User: What surface does this binder cover on the bacterial YbaK/aminoacyl-tRNA synthetase-associated domain-containing protein?

Target: MNLDIIHSTIKGLVEEHVNDIEVFECSSDFSDTETFCKEYNFLLEDSCNAILIKSKKPEEFYSMFCVLGGDMLDVNRKAKDAMGAKRVSFASKEEAEEETKQIYGGISPLGLNENIKIYIDQNVMSREKVFIGGGNRTTKLFLSPHSLQKISKGIVLDLAQS

Starting minibinder, 69 residues: NSEIQADLQQIRFNYVYILSLLEELSQSDDGDDDDSEDILEQIQDAVEMLFSAVKKLKKEIKKDKKKNQ

Expert: The binder's first helix runs from the target's loops around Asp32 and Arg137, across a hydrophobic patch of Ile51, Met72 and Phe90, to Asn76. Its second helix faces target strands carrying the positively charged Lys56, Lys57, Lys86 and Arg87. All structures and outcomes here are computed predictions, with no binding measurements behind them.

User: In the first step, binder Phe13, resting on that hydrophobic patch, goes to Ile, and Glu24, hydrogen-bonded to target Asn76, goes to Thr. What does that do to affinity?

Expert: It reduces predicted affinity, so the starting sequence remains the working design. Ile13 reaches only Phe90 of the target's patch, and Thr24 hardly meets Asn76. Both side chains may be too short, though their effects can't be separated.

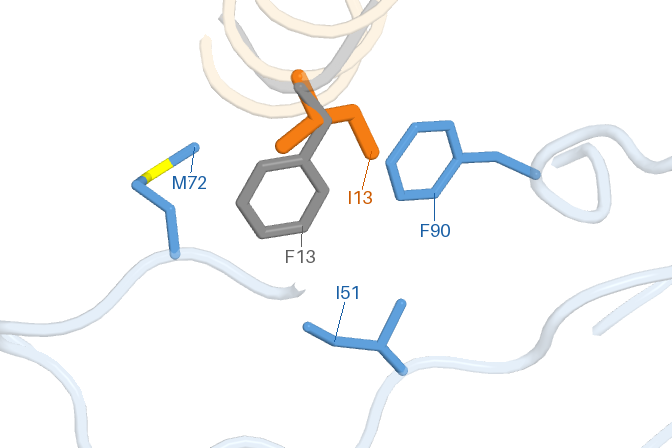
Binder Phe13 to Ile, with the old side chain gray, the new one orange, and target Ile51, Met72 and Phe90 blue. Each close-up shows one of several predicted models, with close polar atoms joined by dashes; the text follows the consensus of the predictions, so the two can differ.

User: Does a variant with Phe13 to Trp at that patch, plus Gln5 to Asn against target Asp32, outperform the working design?

Expert: Yes, it is predicted to, and both changes carry forward. Trp13 covers target Ile51, Met72 and Phe90, while Asn5 stays against Asp32 and adds a hydrogen bond to target Thr35. The broader ring may fill the patch better, but either change could be responsible.

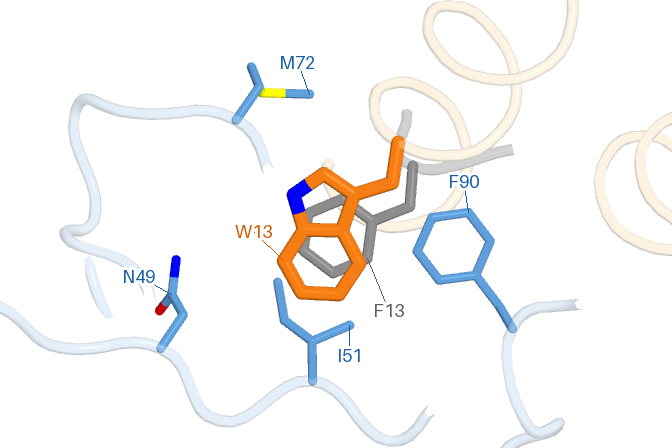
Binder Phe13 to Trp among target Asn49, Ile51, Met72 and Phe90.

User: Binder Glu41 lies against target Arg87, and Asp45 forms a salt bridge with target Lys56. Is Glu41 to Asp with Asp45 to Glu neutral for binding?

Expert: No, the pair is predicted to be detrimental and is dropped. Both new side chains form salt bridges with target Arg87, and the Lys56 bridge survives, so the contacts don't explain the decline.

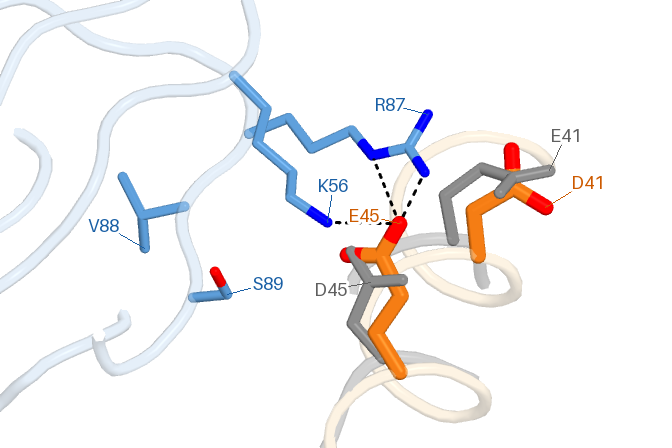
Binder Glu41 to Asp and Asp45 to Glu near target Lys56 and Arg87.

User: Binder Asp38 rests on target Lys57 and pairs with both its charge and Arg87's. Estimate whether Asp38 to Glu improves, impairs or maintains binding.

Expert: It is expected to impair binding, so Asp stays. Glu keeps both salt bridges but no longer nestles against target Lys57. With charge unchanged, the extra methylene probably makes a poorer fit.

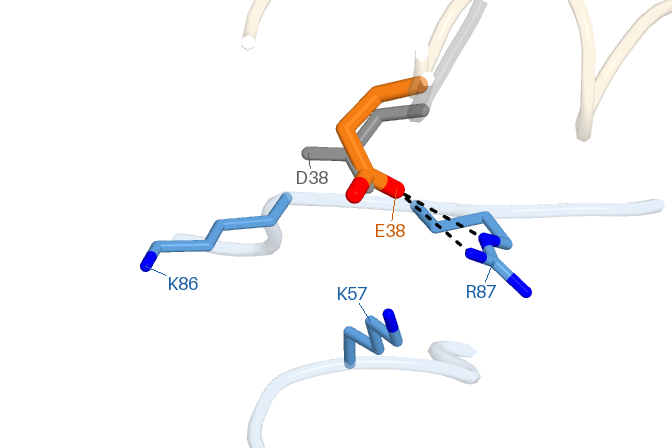
Binder Asp38 to Glu beside target Lys57, Lys86 and Arg87.

User: Binder Leu21 leans on target Asn76. Would Leu21 to Val tighten or loosen the grip?

Expert: Loosen it greatly, by the prediction, so Leu stays. Val still touches target Asn76, and the contacts hardly explain so large a drop. Valine is shorter and branches next to the backbone, which may suit this helix poorly.

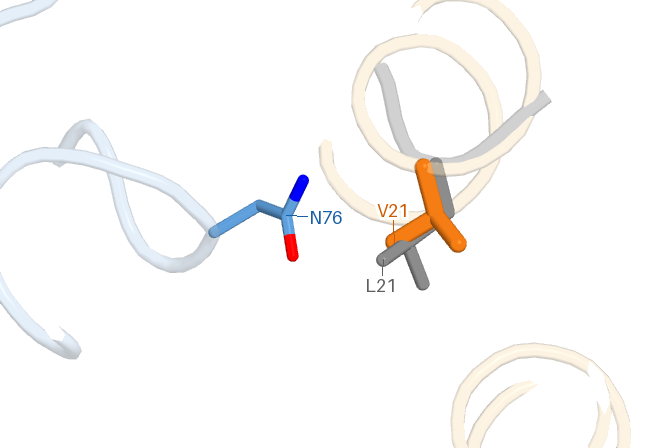
Binder Leu21 to Val next to target Asn76.

User: Binder Met49 sits against target Phe90. What does Met49 to Asp do to affinity?

Expert: It lowers computed affinity and isn't kept. Asp49 gives up target Phe90 for a salt bridge with Lys56, and binder Tyr17 and Asp38 also lose contacts. The new charge pair apparently can't make up for the lost packing and disturbed neighbors.

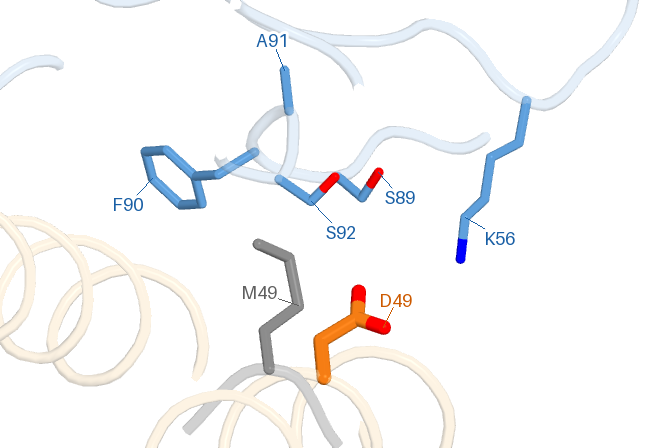
Binder Met49 to Asp with target Lys56, Phe90 and Ser92.

User: Binder Ala6 has no lasting contact in the working design. Does the Ala6 to Leu variant bind better?

Expert: Yes, it outperforms in the prediction, and Leu6 joins the working design. It settles against target Asp32 and Gly105. Leucine suits a helix and probably spans a gap that alanine's methyl group leaves open.

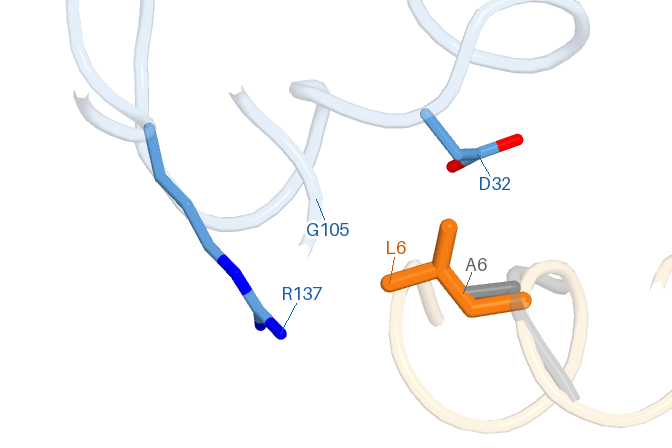
Binder Ala6 to Leu near target Asp32, Gly105 and Arg137.

User: Binder Ser2 hydrogen-bonds to the target loop at Asp29, Ser31 and Asp32. Is Ser2 to Ala a neutral change?

Expert: Yes, neutral as modelled, and Ser stays. Without the hydroxyl, Ala2 only grazes the loop. Those bonds may be worth little because water can replace them near the end of a helix.

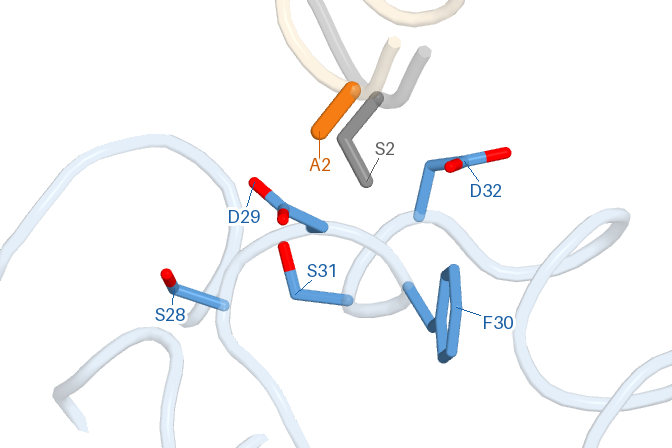
Binder Ser2 to Ala by the target loop from Ser28 to Asp32.

User: Binder Asn14 touches target Phe90, and Asp45 pairs with target Lys56. Estimate how Asn14 to Ile with Asp45 to Glu affects binding.

Expert: They impair predicted binding, and neither is kept. Ile14 still touches target Phe90, while Glu45 bridges Lys56 and Arg87, so neither offers a clear cause. Glu45 now appears in two weaker variants, which casts suspicion on it without isolating it.

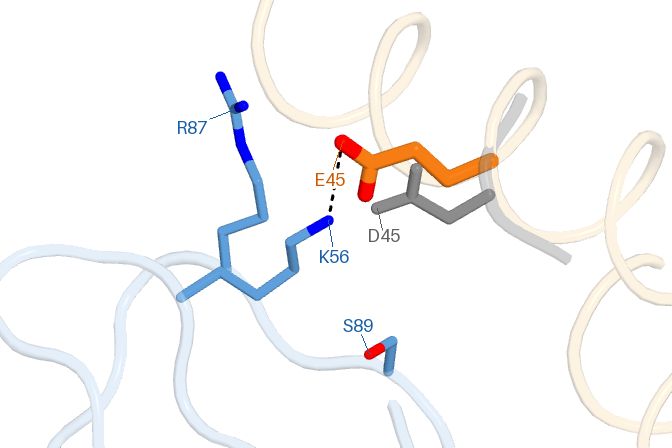
Binder Asp45 to Glu beside target Lys56, Arg87 and Ser89.

User: Binder Leu19 makes no consistent contact with the target. Would Leu19 to Glu tighten or loosen the grip?

Expert: Neither, the prediction suggests, and Leu stays. Glu19 also remains clear of the target, presumably leaving its charge to the solvent.

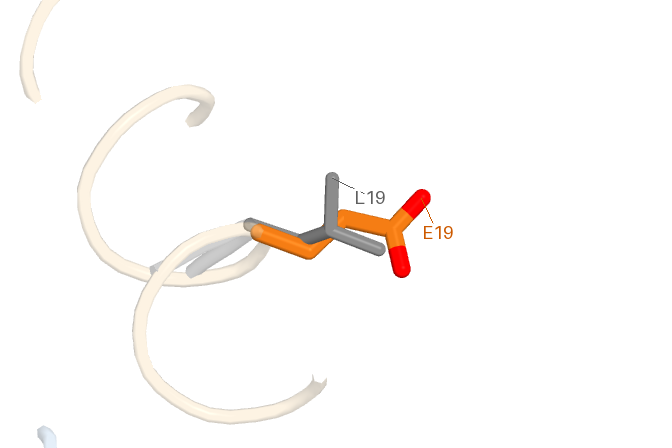
Binder Leu19 to Glu, with no target residue near enough to draw.

User: Binder Leu6 rests on target Asp32 and Gly105, and Asn14 on target Phe90. What do Leu6 to Tyr and Asn14 to Asp do to affinity?

Expert: They reduce modelled affinity and are set aside. Tyr6 adds hydrogen bonds to target Ser31 and the backbone of Asp32 and Gly105, but Asp14 almost loses Phe90. A charge beside that hydrophobic ring may be costly, or tyrosine may be too bulky.

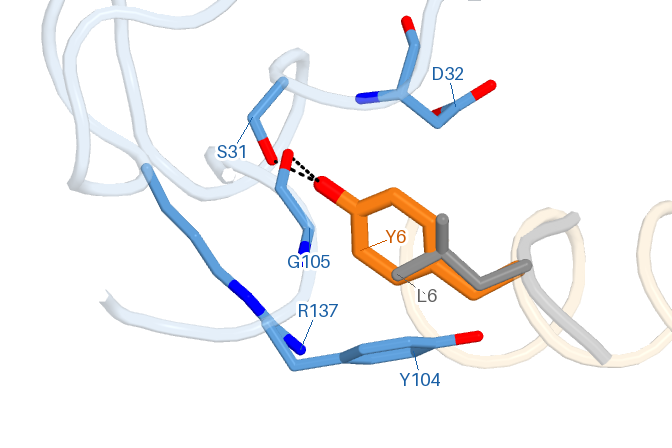
Binder Leu6 to Tyr among target Ser31, Asp32, Gly105 and Arg137.

User: Binder Tyr17 contacts target Val75, Asn76 and Phe90 and hydrogen-bonds to the Val88 backbone. Does Tyr17 to Trp, with Glu41 to Asp beside target Arg87, outperform the working design?

Expert: No, it is predicted to underperform, so both are dropped. Trp17 touches more residues but lacks the backbone bond. Asp41 gains a salt bridge to target Arg87 while binder Asp38 loses its own. Either loss could matter.

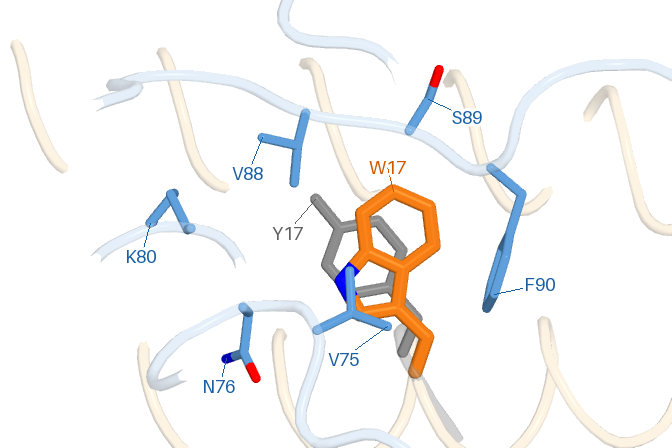
Binder Tyr17 to Trp with target Val75, Asn76, Val88, Ser89 and Phe90.

User: Binder Gln9 just brushes target Asn49. Is Gln9 to Arg neutral for binding?

Expert: Yes, computed binding is about the same, and Gln stays. Arg9 only skims target Thr33 and Asn49, so its charge seems to find no partner.

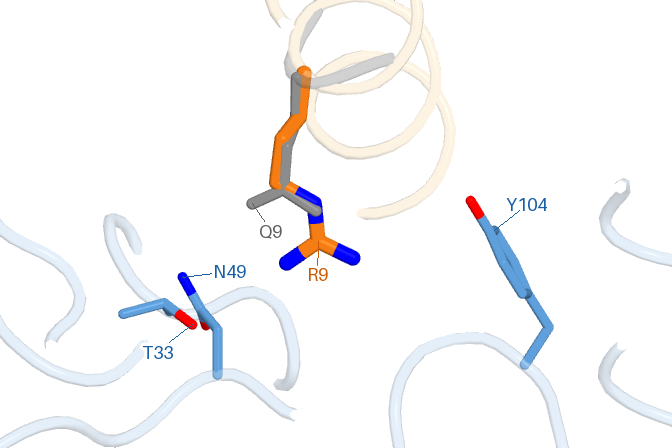
Binder Gln9 to Arg near target Thr33, Asn49 and Tyr104.

User: Binder Gln42 lies against target Arg87 and hydrogen-bonds to Lys80 and the Val88 backbone. Estimate the effect of Gln42 to Lys together with Tyr17 to Leu, which replaces Val88's other partner.

Expert: Binding is expected to be severely impaired, and neither is kept. Both bonds to target Val88 vanish, and Leu17 loses Asn76. Lys42 bonds to target Asn76 and the Lys86 backbone but sits near the like charge of Lys80. Lost bonds and repulsion plausibly both contribute.

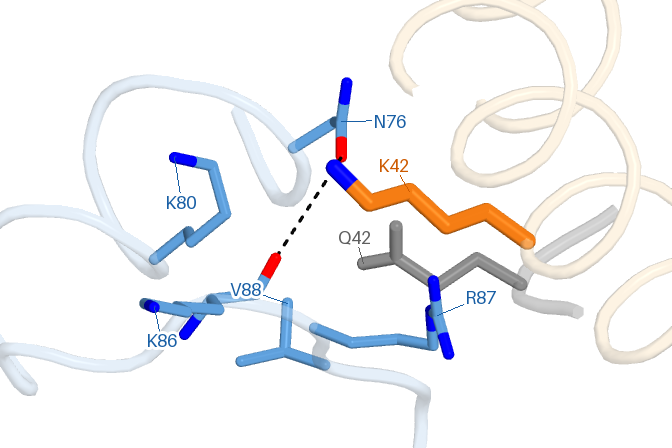
Binder Gln42 to Lys among target Asn76, Lys80, Lys86, Arg87 and Val88.

User: Would Ser2 to Trp, replacing the binder's hydrogen-bonding residue at the target's Asp32 loop, tighten or loosen the grip?

Expert: Neither, as modelled, so Ser remains. Trp2 lies against target Asp29, Asp32 and Arg137, while binder Glu3 loses its bridge to Arg137. With both Ala and Trp tolerated, this position seems to decide little.

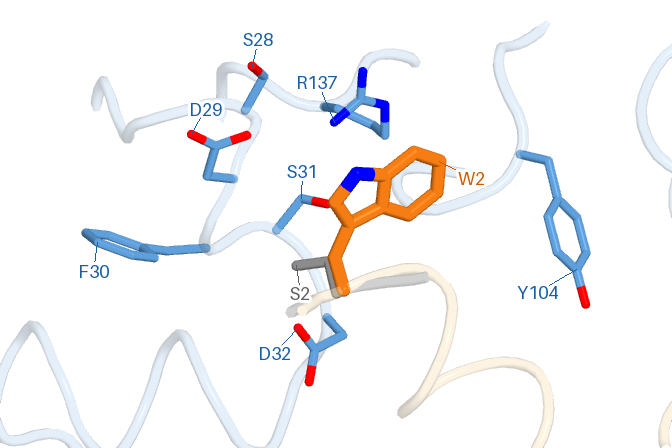
Binder Ser2 to Trp beside target Asp29, Asp32 and Arg137.

User: Binder Asp35 has no stable target partner, while Gln42 bonds to target Lys80 and Val88. What do Asp35 to Gly and Gln42 to Leu do to affinity?

Expert: They sharply reduce predicted affinity and are discarded. The Gly35 backbone bonds to target Arg87, and Leu42 still touches that residue, but its nonpolar side chain makes neither of glutamine's hydrogen bonds. That is a likely cause, although glycine may also destabilize the helix.

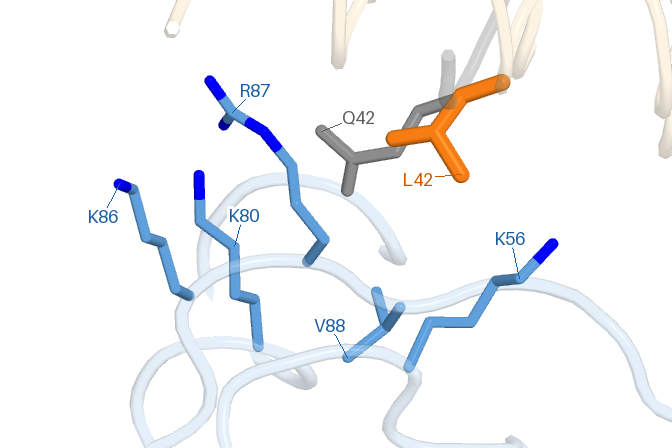
Binder Gln42 to Leu near target Lys80, Arg87 and Val88.

User: Binder Ser20 hydrogen-bonds to target Asn76. Does Ser20 to Thr, with Gln42 to Trp at the target's Lys80 and Val88 site, outperform the working design?

Expert: No, it falls far short in the prediction, and neither carries forward. Thr20 scarcely reaches target Asn76. Trp42 presses on target Asn76, Lys80 and Arg87 without glutamine's hydrogen bonds. Added bulk seems a poor substitute for the polar contacts lost at both positions.

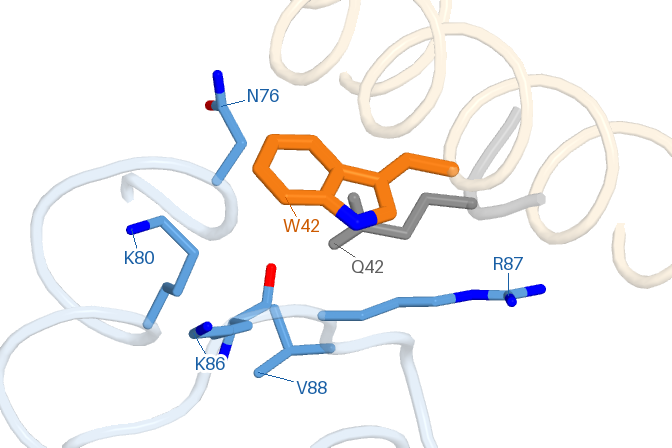
Binder Gln42 to Trp with target Asn76, Lys80, Arg87 and Val88.

User: Binder Gln10 has only glancing contact with target Phe90 and Tyr104. Is Gln10 to Ile neutral?

Expert: Yes, it is predicted to be, and Gln stays. Ile10 rests on target Tyr104, but that contact apparently adds too little to matter.

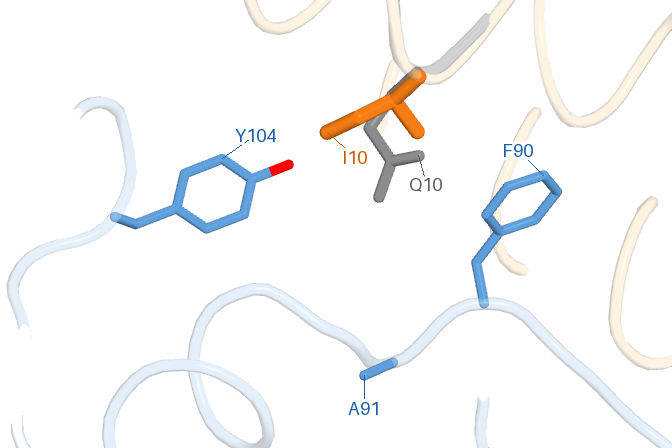
Binder Gln10 to Ile beside target Phe90, Ala91 and Tyr104.

User: Binder Asp38 bridges target Lys57 and Arg87, and Met49 touches target Phe90. Estimate whether Asp38 to Pro with Met49 to Phe improves, impairs or maintains binding.

Expert: This step greatly impairs computed binding and is dropped. Phe49 touches target Phe90 and Ser92, but Pro38 holds no lasting contact. Proline removes both salt bridges and can distort a helix, making it the likelier cause, though it isn't tested alone.

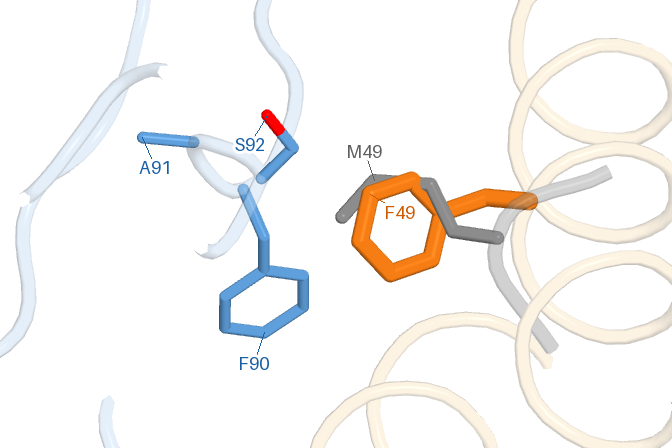
Binder Met49 to Phe near target Phe90, Ala91 and Ser92.

User: Which design comes out best overall?

Expert: The one carrying Gln5 to Asn, Ala6 to Leu and Phe13 to Trp. It is predicted to bind far better than the start, with a confidently modelled interface.

Final design: NSEINLDLQQIRWNYVYILSLLEELSQSDDGDDDDSEDILEQIQDAVEMLFSAVKKLKKEIKKDKKKNQ

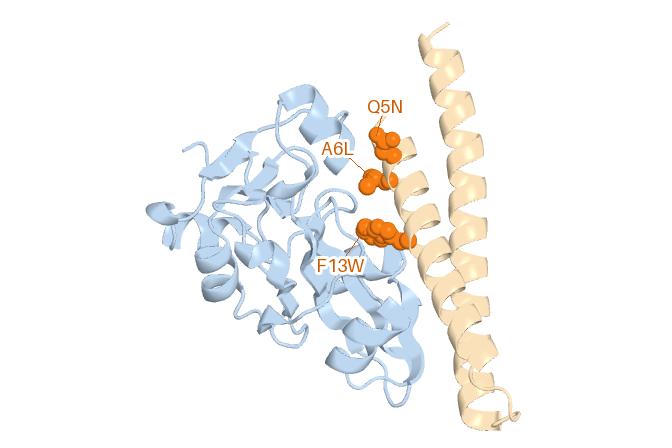
The whole final complex, with the target pale blue, the binder pale orange, and binder Asn5, Leu6 and Trp13 as orange spheres.

User: What does this target want from a binder?

Expert: On the binder's first helix, the predictions favor a large aromatic at 13 over target Ile51, Met72 and Phe90, and leucine at 6 against target Asp32 and Gly105. Only Leu6 has an isolated benefit, since Trp13 shares its gain with Asn5. They also favor keeping Leu21 against target Asn76, and Tyr17, which combines ring packing with a bond to the target's Val88 backbone.

On the second helix, they favor short acidic side chains at 38 and probably 45, facing target Lys57, Arg87 and Lys56. Glutamine at 42 supplies hydrogen bonds to target Lys80 and Val88, and every variant replacing it fares far worse, though always with a second change. At 49, nonpolar methionine beside target Phe90 is preferred to aspartate.

Binder positions 2, 9, 10 and 19 tolerate the changes tried. The predictions argue against Val21, Glu38 and Asp49, and, less directly, against proline at 38, a smaller side chain at 13, or giving up the bonds to the target's Val88 backbone. They do not reward extra salt bridges for their own sake, and instead appear to favor side chains whose length and shape fit the site.